Scientist: How does a nanobody grip a surface that mixes exposed hydrophobic side chains with acidic groups and backbone atoms needing hydrogen-bond partners? That is the problem posed by this site on the beta subunit of an aromatic-ring-hydroxylating dioxygenase from Pseudomonadota.

The target sequence is: MSVTAAIPQEVRNAVADLLAEYGMALDQDRLEDWASLFTDDCDYRVISRENEEQNLPNVMIWCDNRAMLLDRIESYRHVNEYNLHWDRHVIGLPRHFGQVDGLWHVEASYSAFQTDLEGATRLFSVGRYRMGLLMVSGIARIRSAVVVADTGLIPTLLATPL

The starting nanobody is: QVQLVESGGGLVQAGGSLRLSCAASGSISSNNIAGWYRQAPGKQRELVAAISPRGITLYADSVKGRFTISRDNAKNTVYLQMNSLKPGDTAVYYCNLIDQLYHGNIEYWGQGTQVTVSS

Backbone model:
Amino acid sequence: MSVTAAIPQEVRNAVADLLAEYGMALDQDRLEDWASLFTDDCDYRVISRENEEQNLPNVMIWCDNRAMLLDRIESYRHVNEYNLHWDRHVIGLPRHFGQVDGLWHVEASYSAFQTDLEGATRLFSVGRYRMGLLMVSGIARIRSAVVVADTGLIPTLLATPL
Amino acid sequence: QVQLVESGGGLVQAGGSLRLSCAASGSISSNNIAGWYRQAPGKQRELVAAISPRGITLYADSVKGRFTISRDNAKNTVYLQMNSLKPGDTAVYYCNLIDQLYHGNIEYWGQGTQVTVSS
């Protein structure tokens, strides 16, 4: 028996599949597919690391159900109508923190890049995901997600979903 | 233009209660995030409580079980019920709204209301 034996392989596989689809859906502008990864009653937040650590005003986006995520997708599309770019999410391997109250808790690092029409690639955001996941018929679904962005800046508009 | 007006602050003895209100005037979307922050002299402003559009709440550890944030969306008003007050709760309390608009978020702050808890 190993230290990692407490996390079923089915859960590990489902989480890996979820994170892969999470990044790919965002990068391919399949934003409705991205929203479908969440449960109907999800809790999605974007906060800064500085605000999390210092108790400063800290919630940049708070969608407290999937319908709000779908509404936010419309906002992203209108922002990007005049700022064409390609996104790339690079998501690290998940760290597993076990199951609490029926939710599987995981964290993963992310790096998000944007490439403009002139071919310049820039780092847009780095940070980590903290997720609580339900297993539904062998597929992981996001009940809660906190995106902790390492930047101290809170842009007026988020040009890329995180 | 949205304006936030806090009320309900004052002087209270330790163990007492106060209820803060924050009324928002002007046009604000139903998808706003509301919160209460506080700042004691010489300290940074800190989150006390936040409430999502649908009513999910978030509390600082120092106030859990003693404070309750609530909202009345029909009146565009946010409340903070503060029970079992301690001298360490003494601060200026600020209402905050983040309006999650089509082209981005707009953040509004009140001017603050003083809460003083005497021992």
């Amino acid at each position: 028996m190993s230290v990692t034996a407490a996390i079923p392989q089915e859960v590990r596989n489902a989480v890996a599949d979820l994170l892969a689809e999470y990044g790919m859906a965002l990068d391919q502008d399949r934003l409705e597919d991205w929203a479908s990864l969440f449960t109907d009653d999800c809790d999605y937040r974007v906060i800064s690391r500085e605000n999390e650590e210092q108790n400063l005003p800290n919630v940049m986006i708070w969608c407290d159900n999937r319908a709000m995520l779908l509404d936010r997708i419309e906002s992203y599309r209108h922002v990007n109508e005049y700022n064409l770019h390609w996104d790339r999410h690079v998501i690290g391997l998940p760290r597993h923190f076990g199951q609490v109250d029926g939710l599987w808790h995981v964290e993963a690092s992310y790096s998000a890049f944007q490439t403009d029409l002139e071919g310049a690639t820039r780092l847009f955001s780095v940070g980590r995901y903290r997720m609580g996941l339900l297993m539904v018929s062998g597929i992981a679904r996001i009940r809660s997600a906190v995106v902790v962005a390492d930047t101290g800046l809170i842009p007026t508009l988020l040009a890329t979903p995180l | 233009q949205v304006q936030l007006v806090e009320s309900g602050g004052g002087l209270v003895q330790a163990g007492g209660s106060l209820r803060l209100s924050c009324a928002a005037s002007g046009s604000i979307s139903s998808n706003n995030i509301a919160g209460w922050y506080r700042q004691a002299p010489g300290k940074q402003r800190e989150l006390v409580a936040a409430i999502s559009p649908r009513g999910i709440t978030l509390y600082a550890d120092s106030v859990k079980g003693r404070f309750t944030i609530s909202r009345d969306n029909a009146k565009n008003t946010v409340y903070l019920q503060m029970n079992s007050l301690k001298p360490g709760d003494t601060a200026v309390y600020y209402c905050n709204l983040i309006d999650q608009l089509y082209h981005g978020n707009i953040e509004y702050w009140g001017q603050g209301t003083q809460v003083t808890v005497s021992s």

Colleague: The site spans strands, loops and helices. Every structure and binding verdict here comes from computation, with nothing measured. Numbering runs sequentially along each chain, without an antibody scheme. Mutations are always in the nanobody, and each candidate is compared with the working design, the best so far.

Scientist: What is the expected affinity change for Gly55Val/Glu107Ala?

Colleague: A decrease. Gly55 in CDR2 only grazes target Asp64, and Glu107 in CDR3 only grazes target Pro57, yet the candidate has no reliable docking position. Those faint contacts don't explain it. Valine may resist a backbone shape that glycine allows, but neither mutation is isolated.

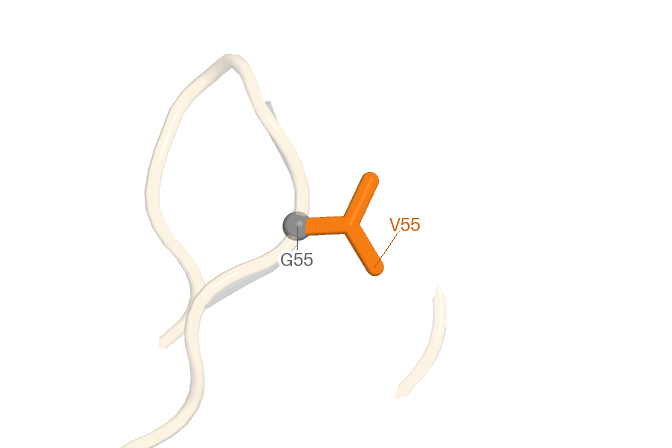
Gly55Val is shown with no target residue near enough to draw; close-ups color the old side chain gray, the new one orange and target residues blue. The close-ups each come from a single predicted structure, whose polar contacts are dashed; the text counts only contacts that most of the models share.

Scientist: Is Ala50Leu/Asn105Leu a stronger binder than the working design?

Colleague: No, it is predicted to be far weaker, and its placement is uncertain. Asn105 in CDR3 hydrogen-bonds to the backbone of target Met60, which a leucine side chain cannot do. Ala50 in CDR2 just brushes target Trp62, where extra bulk might not fit. Either could be responsible.

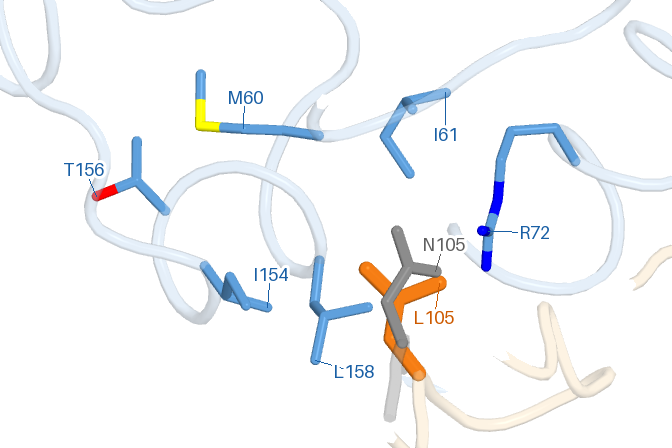
Asn105Leu is shown with target Met60, Ile61 and Arg72.

Scientist: Does Gln100Leu cost us anything in binding?

Colleague: Yes, a great deal of predicted binding is lost. Gln100 in CDR3 hydrogen-bonds to the backbone of target Trp62, while the leucine candidate finds no convincing fit. The likely reason is that this strand needs a polar partner.

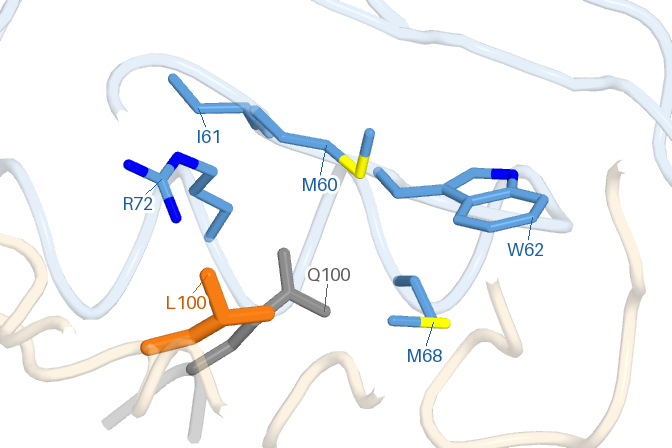
Gln100Leu is shown with target Met60, Trp62 and Arg72.

Scientist: What should Ser52Phe/Leu101Phe do to affinity?

Colleague: The prediction is a decrease, with no dependable binding geometry. Ser52 in CDR2 nestles against target Trp62 and Asp64 and hydrogen-bonds to the latter. Phenylalanine removes that hydroxyl and may crowd the spot. Leu101 in CDR3, only skimming target Arg72, could also contribute.

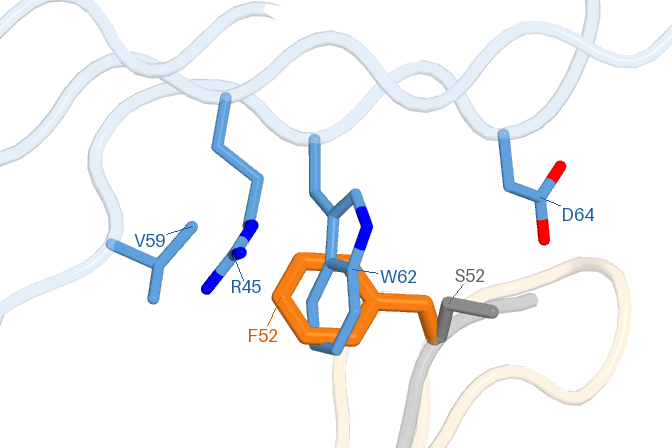
Ser52Phe is overlaid on the earlier design's pose, with target Trp62 and Asp64.

Scientist: Does Pro53Glu/Gly104Ala bind more strongly than the working design?

Colleague: No, it is modelled as far weaker and cannot be placed with confidence. Pro53 in CDR2 rests against target Met68, and glutamate would put a charge there, near acidic target Asp64. Gly104 in CDR3 hardly meets target Leu157, but alanine could restrict the loop. The effects can't be separated.

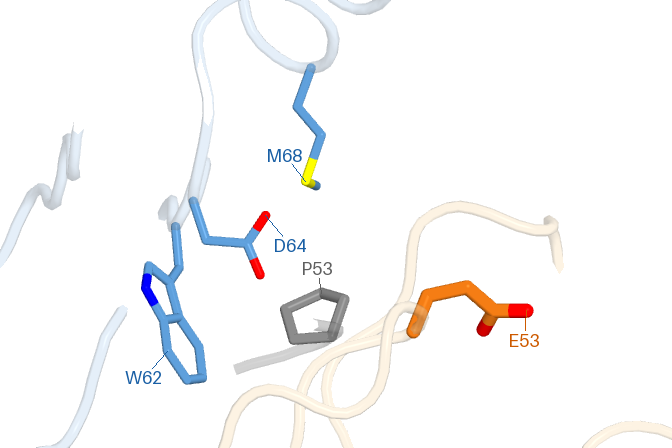
Pro53Glu is shown with target Trp62, Asp64 and Met68.

Scientist: Is there a binding cost to Ser52Tyr/His103Leu?

Colleague: Yes, a large predicted loss, with no trustworthy arrangement of the complex. Tyrosine has a hydroxyl, but holds it much farther out than the serine that bonds to target Asp64. Crowding would fit both aromatic substitutions, though this candidate also removes CDR3's His103, which lightly contacts target His78 and Leu157.

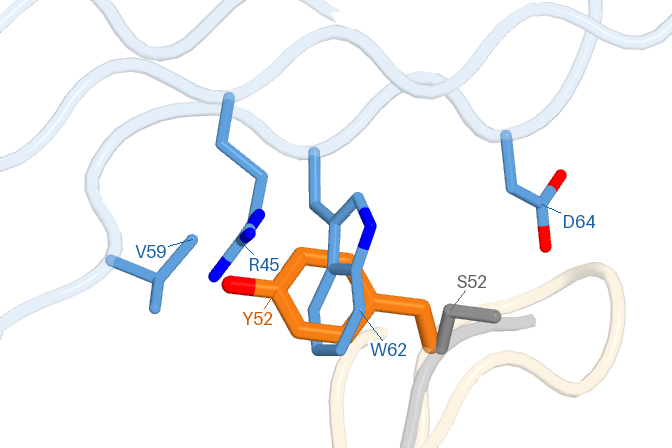
Ser52Tyr is overlaid on the earlier design's pose, with target Trp62 and Asp64.

Scientist: What affinity change is expected for Arg54Gly/Ile56Lys?

Colleague: None to speak of, so the working design stays. In CDR2, Gly54 keeps a backbone hydrogen bond to target Asp64 but loses arginine's other contacts there. Ile56 lies against target Asp43, Trp62 and Asp64. Lysine keeps the Trp62 and Asp64 packing, forms a salt bridge with Asp43, and hydrogen-bonds to the backbone of target Cys42 and Asp64. Elsewhere, binder Tyr102 loses its bond to target His78. Gains and losses may cancel.

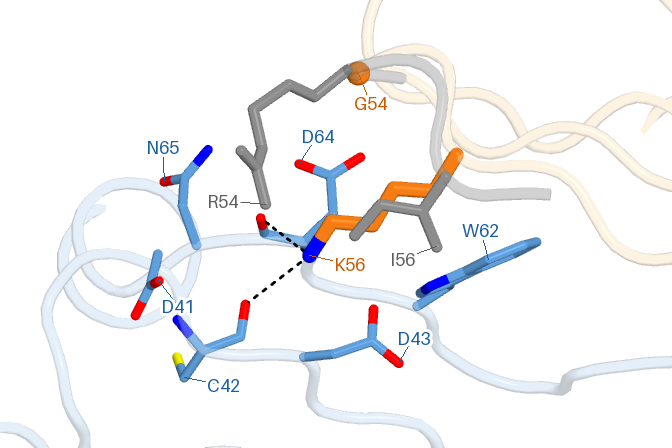
Arg54Gly/Ile56Lys is shown with target Cys42, Asp43, Trp62 and Asp64.

Scientist: Is Pro53Gly stronger than the working design?

Colleague: No, far weaker in the prediction, and its docking is unresolved. Glycine removes the ring that meets target Met68 and frees the backbone. Proline probably supplies nonpolar contact, loop rigidity or both, which would fit the glutamate candidate too.

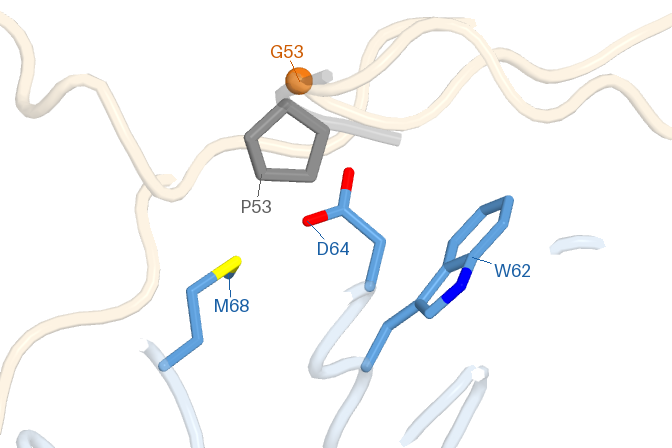
Pro53Gly is shown with target Trp62, Asp64 and Met68.

Scientist: Do we give up any binding with Leu58Ile/Tyr102Arg?

Colleague: No, it gains predicted binding and becomes the working design. In CDR2, Ile58 keeps leucine's contact with target Trp62 but drops the one with target Arg45. In CDR3, Tyr102's packing and hydrogen bond with target His78 give way to a bond from Arg102's backbone to target Ser75. Binder Gln100 also settles against Trp62. The loop may sit better, but neither mutation can take the credit alone.

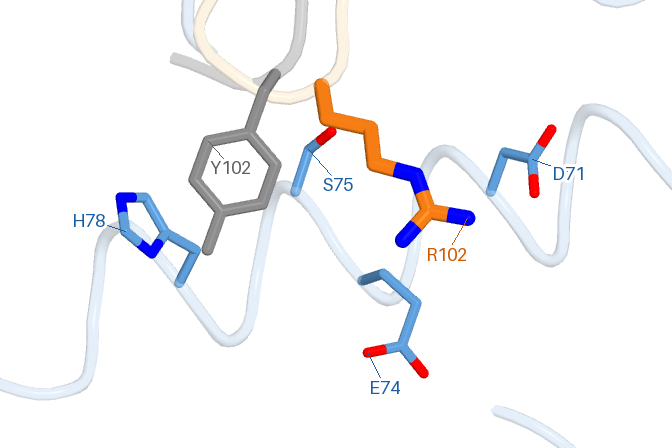
Tyr102Arg is shown with target Glu74, Ser75 and His78.

Scientist: How is affinity expected to change with Gln100Arg?

Colleague: It falls sharply in the prediction, and no credible complex emerges. Glutamine both touches target Trp62 and bonds to its backbone. Arginine can donate hydrogen bonds, but it is longer and brings positive charge near target Arg72. Polarity alone seems insufficient.

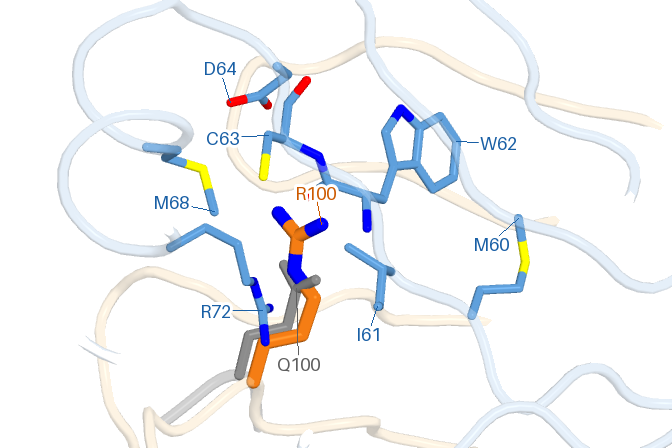
Gln100Arg is overlaid on the earlier design's pose, with target Trp62, Met68 and Arg72.

Scientist: Does Leu101Ser make a stronger binder than the working design?

Colleague: No, a weaker one, as computed. Leucine has only a glancing contact with target Ser75, and serine makes no lasting one. That hardly explains the loss, so leucine may help support CDR3's shape.

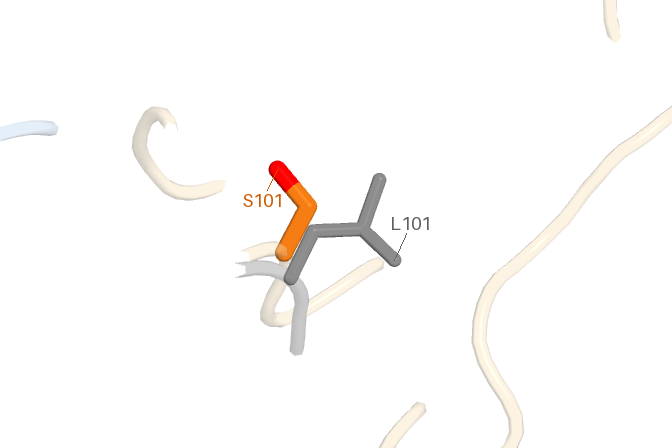
Leu101Ser is shown with no target residue near enough to draw.

Scientist: Does Ile56Arg cost us any binding?

Colleague: No, it gains binding in the model and is carried forward. Arginine retains isoleucine's contacts with target Asp43, Trp62 and Asp64, and adds hydrogen bonds to the backbone of target Asp41, Cys42 and Asp64. Its stem apparently does the packing while its positive tip reaches backbone oxygens in an acidic patch. Lysine makes some of the same bonds, but that candidate also lacks binder Arg54, so it is no clean comparison.

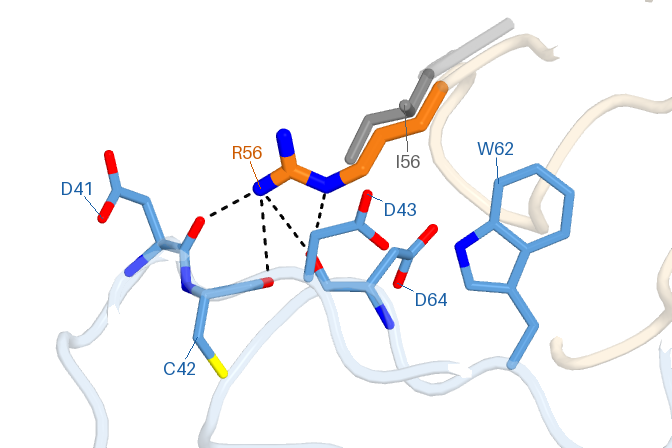
Ile56Arg is shown with target Asp41, Cys42, Asp43, Trp62 and Asp64.

Scientist: What is the expected affinity change for Ser52Ala/Thr57Arg?

Colleague: A large decrease. Alanine still fits against target Trp62 and Asp64, but the hydrogen bond to Asp64 goes. In CDR2, Thr57 grazes Trp62, and arginine there finds no stable partner. New backbone bonds from binder Gly55 and Arg56 to Asp64 don't compensate. Serine's hydroxyl probably matters, though it is not tested alone.

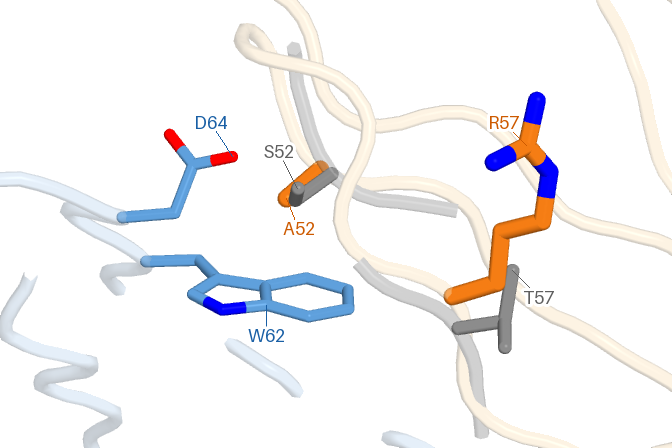
Ser52Ala/Thr57Arg is shown with target Trp62 and Asp64.

Scientist: Would Gln100Met bind more strongly than the working design?

Colleague: No, it is predicted to be weaker. Here glutamine hydrogen-bonds to target Arg72 as well as the Trp62 backbone. Methionine trades those bonds for nonpolar contact with target Ile61, Trp62 and Met68. Taken with leucine and arginine, this suggests a need for a neutral polar group at glutamine's reach.

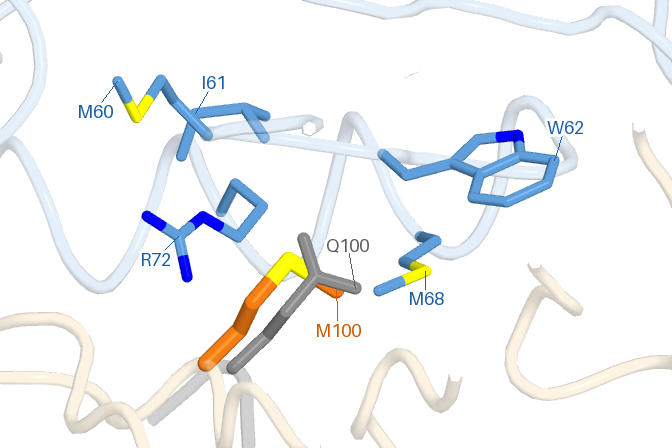
Gln100Met is shown with target Ile61, Trp62, Met68 and Arg72.

Scientist: Is any binding sacrificed with Ile98Val/Glu107Trp?

Colleague: No, predicted binding improves, and the working design takes both CDR3 mutations. Glu107 has no persistent partner, whereas tryptophan lies against target Leu56 and Pro57. Ile98 only skims target Val59, while valine meets Pro57. Framework Tyr37 shifts from Pro57 to target Asn58, bonding to its backbone. Binder Ile33 gains contact with target Ile61, and binder Arg102 loses its packing against target Ser75. Covering the nonpolar loop plausibly helps, but the credit belongs to the pair.

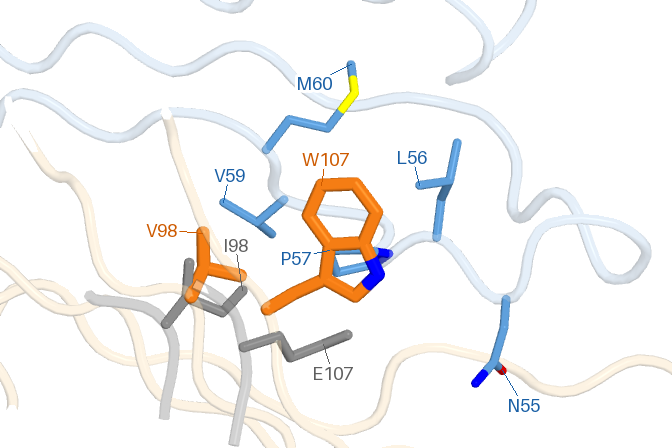
Ile98Val/Glu107Trp is shown with target Leu56, Pro57 and Val59.

Scientist: What affinity change is expected for Leu101Ser on this background?

Colleague: A decrease, so leucine stays. The faint contact with target Ser75 disappears, as does one between framework Gln44 and target Glu52. The repeated result suggests an indirect structural role for leucine.

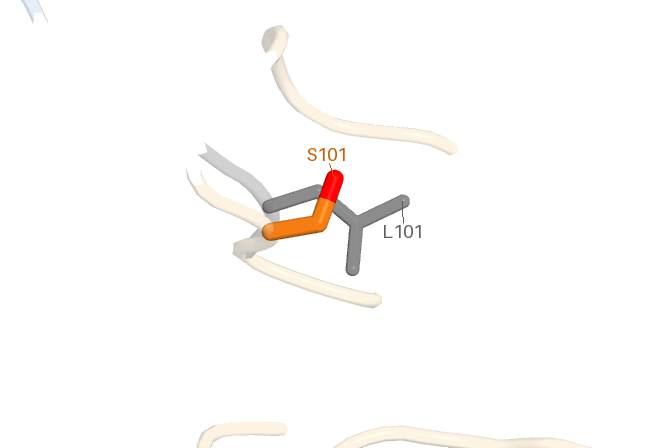
Leu101Ser is shown on this background, with no target residue near enough to draw.

Scientist: Which design comes out best overall?

Colleague: The one carrying Ile56Arg/Leu58Ile/Ile98Val/Tyr102Arg/Glu107Trp. It is predicted to bind far better than the start, with a confidently modelled interface.

Its sequence is: QVQLVESGGGLVQAGGSLRLSCAASGSISSNNIAGWYRQAPGKQRELVAAISPRGRTIYADSVKGRFTISRDNAKNTVYLQMNSLKPGDTAVYYCNLVDQLRHGNIWYWGQGTQVTVSS

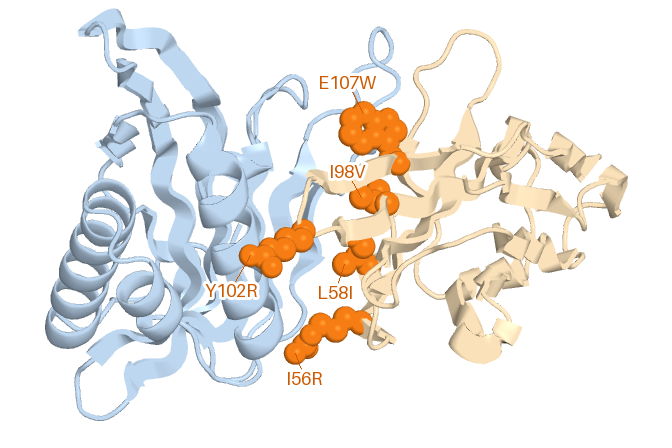
The final complex shows the target in pale blue, the binder in pale orange and the side chains that differ from the start as orange spheres.

Scientist: So what does this target want from a binder?

Colleague: The predictions favor a close fit around target Trp62 and Asp64. In CDR2, that means small, hydrogen-bonding Ser52, rigid Pro53 against target Met68, and long, positive Arg56 reaching the backbone beside the acidic residues. In CDR3, they favor neutral amides for the target's strand backbone, clearly at Gln100 and more tentatively at Asn105, and they favor keeping hydrophobic Leu101. Val98 with Trp107 supplies nonpolar cover around target Pro57, and Ile58 with Arg102 is likewise supported only as a pair.

They disfavor glycine at binder position 53, serine at 101, and nonpolar or positive replacements for Gln100. Aromatic bulk at 52 also looks risky. Above all, they warn against trading a well-placed hydrogen bond to the target's backbone for more hydrophobic contact.